The starting design is a nanobody modelled against a bacterial FlgD Ig-like domain-containing protein. Its CDR1, CDR2 and CDR3 loops meet loops of the target, while its framework lies against neighbouring strands. All structures and changes in binding described here come from computation, not experiment.

Target sequence: MKRYAWAVLGLGLGVAGMQAAWGQTPQPTVELKQNYPNPFNPATTIPFSLSGDLFASGHRPVVSLKIYNVLAQLVAVPILQGTGETLDNLAVSCAGPAGCSYSAYWDGNVRDTGQAAASGVYIYQLVVDGRRFTKKMIVMK

Starting nanobody: QVQLVETGGGLVQPGGSLRLSCTASGFISSSSNATWYRQAPGKQRELVAVISGSGGNTNYTDSVRGRFTISRDNTKNMVYLQMNSLKPEDTAVYYCNVGSGSSWGQGTQVTVSS

Backbone model:
């Protein structure tokens, strides 16, 4: 949940109001972004980012990204672009102190059948160290 | 299990062309999408091209769009990558995958000497 506190009430006496007006805007530690293209056929990229705080003390966040249909059935587990590793309990690394951006790639095939997914709405769920984030995407053949 | 064999790699000069082939030893459904990947020395594996099961839709990574063409022949269980206007940056081992297969073939080496 993102919060922006631009509403500084002028009712406060100057010292207190000035301190409240300059509070830092919260930054998300995990951001799951909209896939592109969307709608797509046959394939799409799912971007996400992890802030540097998640890697503190040499920690490697454990990441899963899974694709479900509207019946909550698992359809696919995409791969991490660049490495080709499956995003299923994958410990990731980041050299950047502010964090890193990642791209998950789905070729549009259903894992269990090896067949291209049908047109429709699909849900992708990112899990980072047990925290869950979801968005939806559209296959349009 | 489906096994994939990539062929057609070789040494070419910049500006040259190669055609890669992917042969599956098992059944390939015309309902499955096919993908070419590549991995250069010291680099991570990257997507190159994808083709829908019917062959009617394709997608390419930006660095190859307009130069590479993915195609398939479902009657022969073959997937192809026509590579034109090759550059030294295209030097890599190329891998195909069909469906959500977890197995990789040995790949085929493409070397573009400057």
């Amino acid at each position: 949940m993102k919060r922006y506190a631009w509403a500084v009430l002028g009712l406060g006496l100057g010292v207190a109001g000035m301190q409240a007006a300059w509070g830092q805007t919260p930054q998300p530690t995990v951001e799951l972004k909209q896939n592109y293209p969307n709608p797509f056929n046959p394939a799409t990229t799912i971007p996400f980012s992890l802030s540097g705080d998640l890697f503190a003390s040499g920690h490697r966040p454990v990441v899963s990204l899974k694709i479900y249909n509207v019946l909550a059935q698992l359809v696919a587990v995409p791969i991490l672009q660049g490495t080709g590793e499956t995003l299923d309990n994958l410990a990731v690394s980041c050299a950047g102190p502010a964090g890193c951006s990642y791209s998950a790639y789905w070729d549009g095939n259903v894992r269990d059948t090896g067949q291209a997914a049908a047109s429709g709405v699909y849900i992708y769920q990112l899990v980072v160290d047990g925290r869950r984030f979801t968005k939806k995407m559209i296959v349009m053949k | 299990q489906v096994q994939l064999v990539e062929t057609g790699g070789g040494l070419v000069q910049p500006g040259g062309s190669l055609r890669l082939s992917c042969t599956a030893s098992g059944f390939i459904s015309s309902s499955s999408n096919a993908t070419w990947y590549r991995q250069a020395p010291g680099k991570q594996r990257e997507l190159v091209a994808v083709i829908s099961g019917s062959g009617g839709n394709t997608n390419y990574t930006d660095s190859v769009r307009g130069r590479f063409t993915i195609s398939r022949d479902n009657t022969k269980n073959m997937v192809y990558l026509q590579m034109n206007s090759l550059k030294p940056e295209d030097t890599a081992v190329y891998y195909c995958n069909v469906g959500s297969g977890s197995s990789w073939g040995q790949g085929t080496q493409v070397t573009v000497s400057s």

Residues are numbered sequentially along each chain, not by an antibody scheme. Binder N33 reaches target P42, D107 and N109, and binder V50 and S52 also rest on P42. In the framework, Y37 and L47 cover target I79 and Y105, respectively. Each candidate is compared with the baseline, the best design up to that point, and all mutations are in the binder.

The first candidate, N57S, shortens a CDR2 asparagine that lies against target N41. It is far superior by the score and becomes the baseline. The serine hydrogen-bonds to the backbone of N41, and binder W104 gains a bond to the backbone of target G84. The shorter side chain probably places its polar group better.

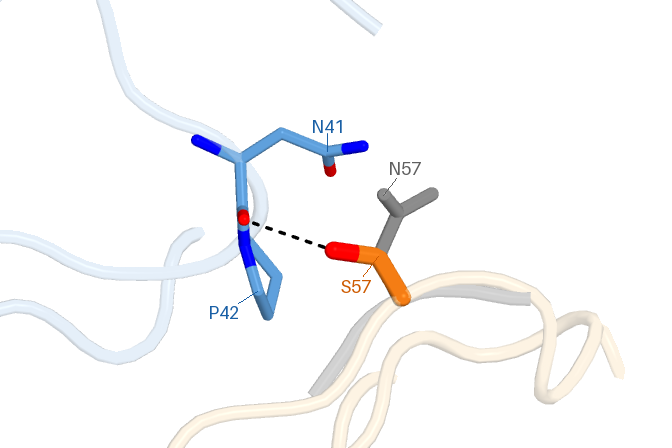
N57S beside target N41 and P42, with the old side chain gray, the new one orange and target residues blue. Here and below, any dashes link polar atoms that lie close in one sampled model; the discussion ignores those that don't recur across predictions.

S31D puts a charge on a CDR1 residue that touches target Q115 and pairs backbone to backbone with A116. The score is essentially level, and the baseline stands. Aspartate keeps both contacts, plausibly because a main-chain bond asks little of the side chain.

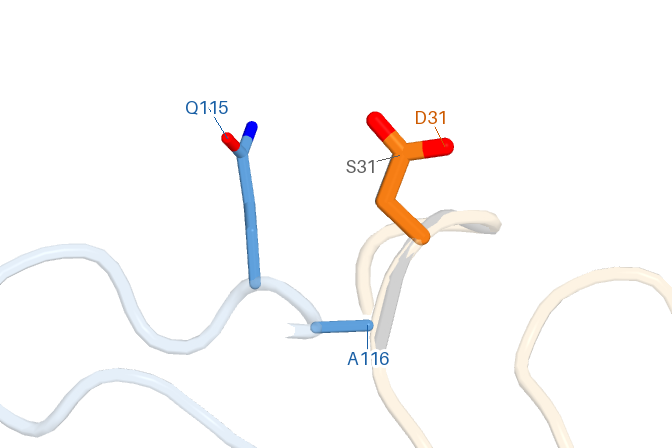
S31D with target Q115 and A116.

S52Y replaces the small CDR2 residue resting on target P42 with an aromatic one. This candidate is far inferior by the score, and no reliable binding arrangement is predicted. Although tyrosine often stacks well on proline, there seems to be too little room here.

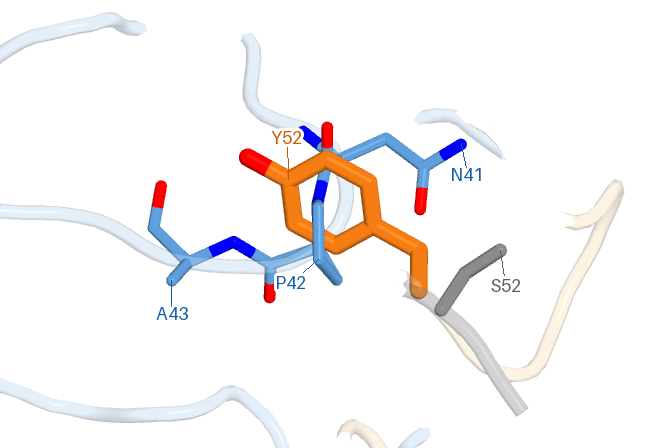
S52Y overlaid on the baseline pose, near target N41, P42 and A43.

In S29I/S31D/S54D, S29 only grazes target Q115, S31 has the contacts already described, and S54 has no lasting partner. The combination is superior by the score and is carried forward. Neither I29 nor D54 settles against the target, and D31 keeps the serine's contacts, but binder N33 gains a hydrogen bond to the backbone of target G108. S31D alone was neutral, so the benefit may involve the other mutations, perhaps through loop shape.

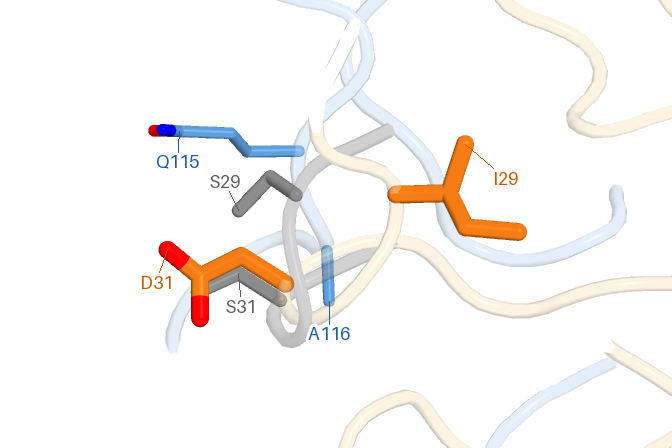
S31D and S29I, with target Q115 and A116.

N33D/T35S/G101Y alters more connected positions. Binder N33 hydrogen-bonds to target N109 and the backbones of D107 and G108, T35 both bonds to and lies against target Y105, and G101 makes no consistent contact. By the score the result is far inferior, with no dependable pose. Aspartate cannot donate hydrogen bonds as the amide does and would bring negative charge near D107, although the other mutations may share the blame.

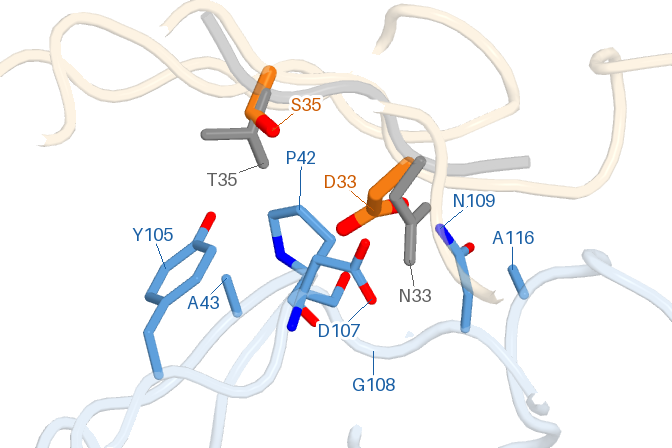
N33D and T35S overlaid on the baseline pose, among target P42, A43, Y105, D107, G108, N109 and A116.

S102L makes a hydrophobic residue of a CDR3 serine that brushes target T86. The score hardly moves, and the mutation is not kept. Leucine finds no stable partner, suggesting that it has nothing to be buried against.

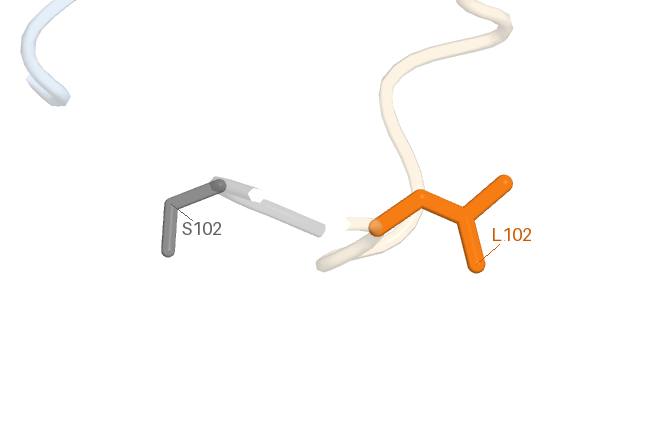
S102L, with the old binder overlaid on the new pose and no target residue close enough to draw.

N33S/S100A/G101R changes the asparagine bonded to the target's D107–N109 loop, a serine that skims target R111, and the uninvolved glycine. It proves far inferior by the score and cannot be placed with confidence. Serine may be too short to reproduce the bonds of N33, though the CDR3 mutations confound that reading.

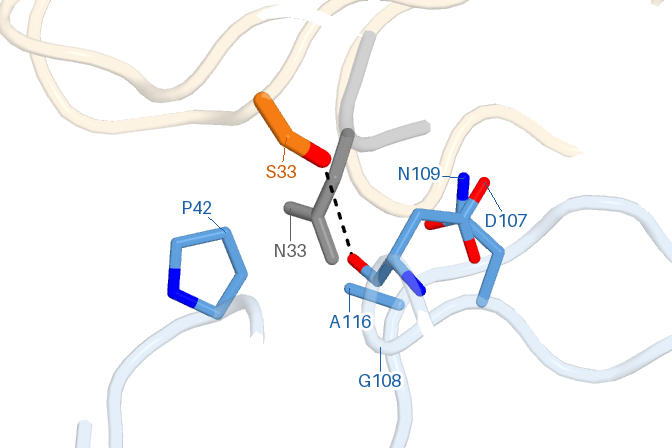
N33S with target P42, D107, G108, N109 and A116.

D31P/N33H/S100Y affects the backbone pairing with target A116, the asparagine's network and the light contact with target R111. The candidate is far inferior by the score, and its placement is uncertain. Each mutation is a possible cause: proline lacks a backbone NH, histidine changes the hydrogen-bond geometry, and tyrosine adds bulk.

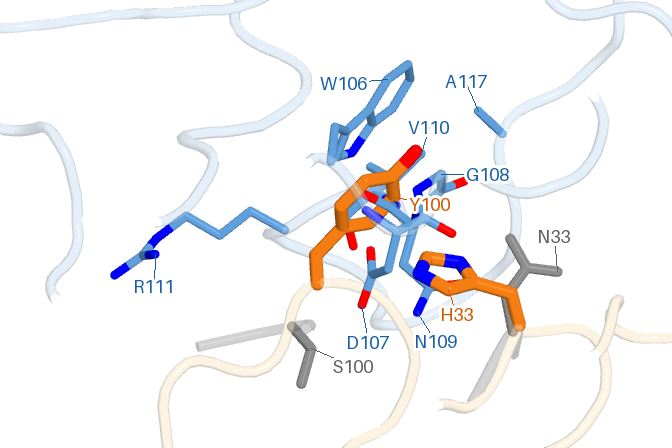
S100Y and N33H overlaid on the baseline pose, with target W106, D107, G108, N109, V110, R111 and A117.

G53S adds a side chain at a CDR2 position with no regular target contact. The two designs are comparable by the score, so glycine stays. The serine just reaches target A116, apparently too lightly to matter.

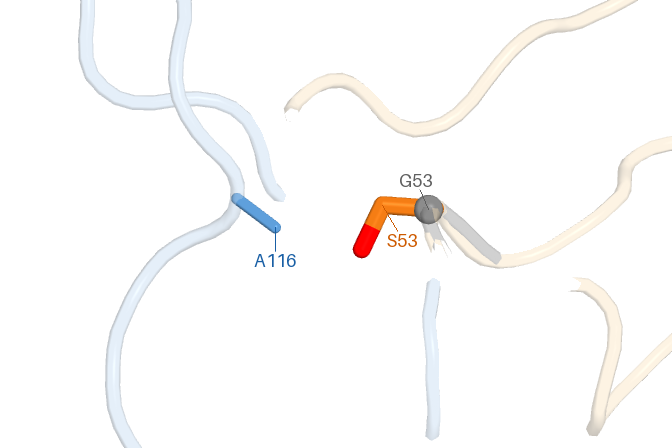
G53S near target A116.

G99D changes a CDR3 glycine whose backbone hydrogen-bonds to target D107. It is far inferior by the score, and no trustworthy complex emerges. A carboxylate beside D107 is likely to be repelled, and the close approach may leave little space for any side chain.

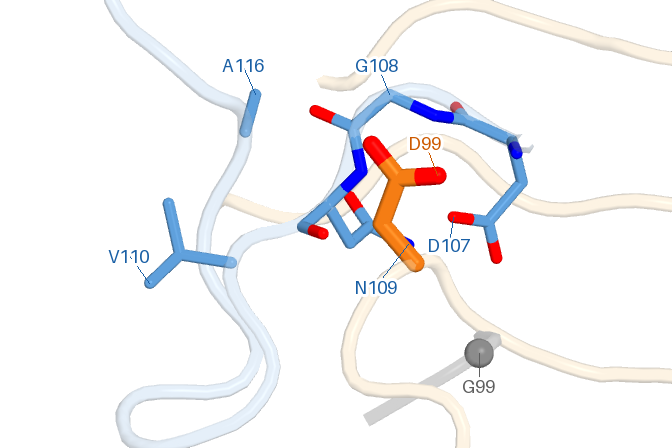
G99D overlaid on the baseline pose, with target D107, G108, N109, V110 and A116.

I28S/S32K/G101R combines two positions lacking steady contacts with S32, which hydrogen-bonds to the backbone of target G114. Superior by the score, it becomes the baseline. K32 now lies against G114, while S28 and R101 remain unengaged. Binder N33 gains contact with target A116 and binder S100 bonds to target D107, although the contact of D31 with Q115 and the bond of W104 to G84 disappear. The interface may have resettled around the D107 loop, but no single mutation can be credited.

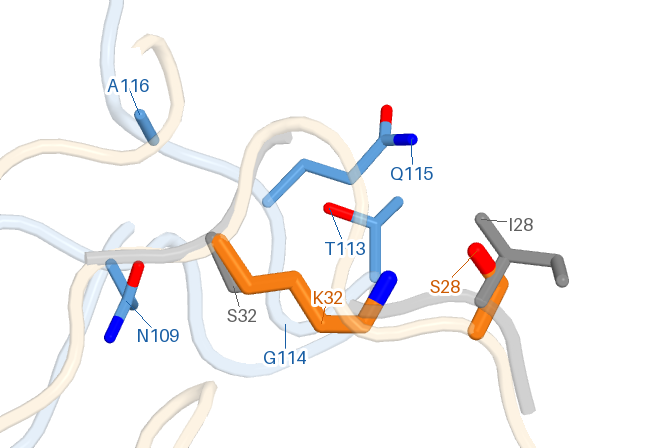
S32K and I28S, with target N109, T113, G114, Q115 and A116.

K32D/S52R/S100D replaces the residues meeting target G114, P42 and D107, respectively. The outcome is far inferior by the score, without a credible pose. Arginine may crowd P42 as tyrosine seemed to, and D100 would put an acid where serine bonded to an acid.

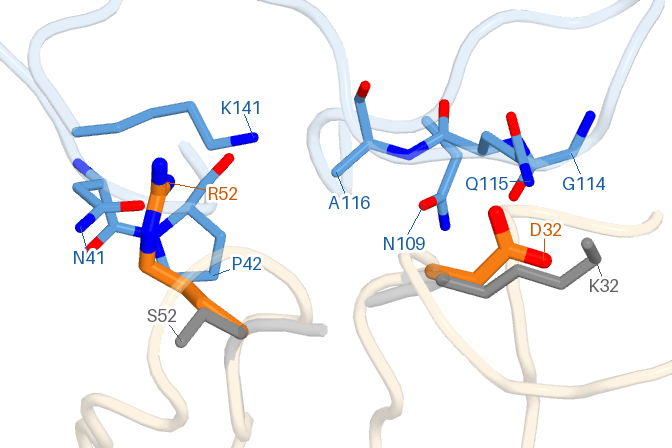
S52R and K32D overlaid on the baseline pose, with target N41, P42, N109, G114, Q115, A116 and K141.

K32S returns the lysine lying against target G114 to the original serine. The score is practically unchanged, and lysine is retained. Serine recovers its bond to the G114 backbone, so either contact appears adequate, and the earlier gain probably owes more to I28S, G101R or both.

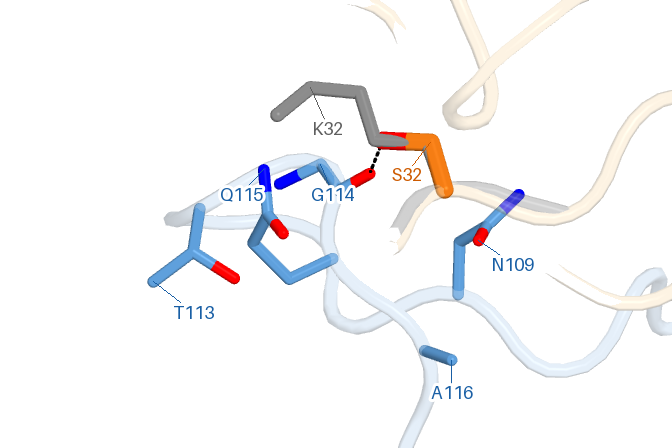
K32S with target N109, T113, G114, Q115 and A116.

S30Y/N33L/S52Y alters a serine with no settled contact, the bonded asparagine and the serine on target P42. This design is far inferior by the score and has no well-defined pose. S52Y was damaging alone and may be explanation enough, though leucine also forfeits the side-chain hydrogen bonds of N33.

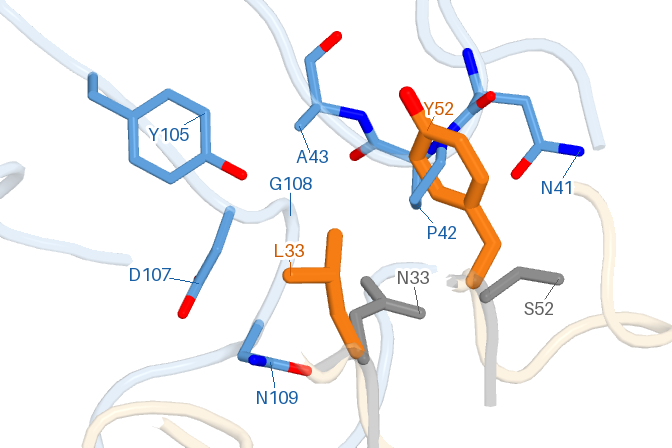
N33L and S52Y overlaid on the baseline pose, with target N41, P42, A43, Y105, D107, G108 and N109.

In D31S/T35I/N59T, the original residues hydrogen-bond to the target's A116 backbone, Y105 and N41 backbone, respectively. By the score the candidate is far inferior, although it still docks. S31 keeps the backbone pairing, I35 presses on Y105 and D107 without a hydrogen bond, and T59 loses N41. Binder Y37 also leaves Y105, while binder S100 gains a bond to target N109. Since serine and aspartate were interchangeable at position 31 earlier, the lost bonds at 35 and 59 are the likelier causes.

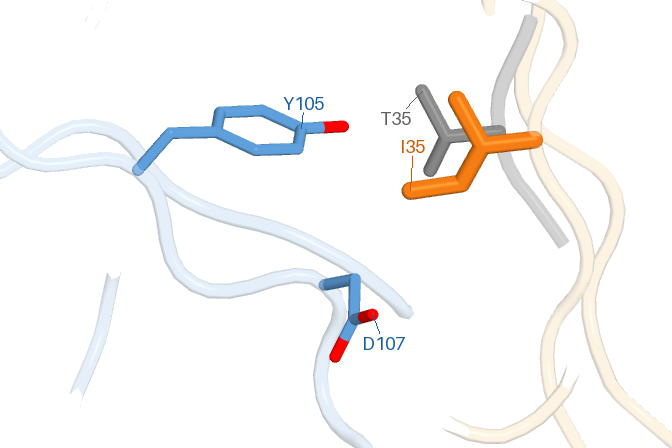
T35I with target Y105 and D107.

The best design overall carries I28S/S29I/S31D/S32K/S54D/N57S/G101R. It is far superior to the start by the score, and its interface is predicted with confidence.

Final nanobody: QVQLVETGGGLVQPGGSLRLSCTASGFSISDKNATWYRQAPGKQRELVAVISGDGGSTNYTDSVRGRFTISRDNTKNMVYLQMNSLKPEDTAVYYCNVGSRSSWGQGTQVTVSS

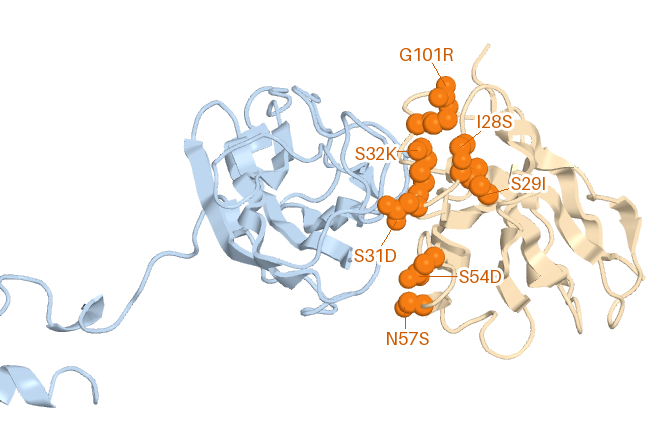
The final complex, with the target pale blue, the binder pale orange and side chains that differ from the start as orange spheres.

Against this target, the predictions favor compact polar side chains that hydrogen-bond to its loops. Binder N33 is the best-connected residue, bonding to target D107, G108 and N109; every candidate replacing it fared far worse, although it was never changed alone. Target N41 is served by serine at binder position 57, the clearest single gain, and by asparagine at 59. Target P42 suits V50 and a small residue at 52, while target D107 suits G99 and the hydroxyl of S100. At target Y105, the favored arrangement keeps the hydroxyl of binder T35 alongside the hydrophobic framework contacts of Y37 and L47, which were not varied.

Binder position 31 accepts serine or aspartate with its backbone pairing intact, and position 32 accepts serine or lysine. The predictions argue against bulk at 52, acids facing target D107 and, less certainly, giving up the hydrogen bonds at 33, 35 and 59.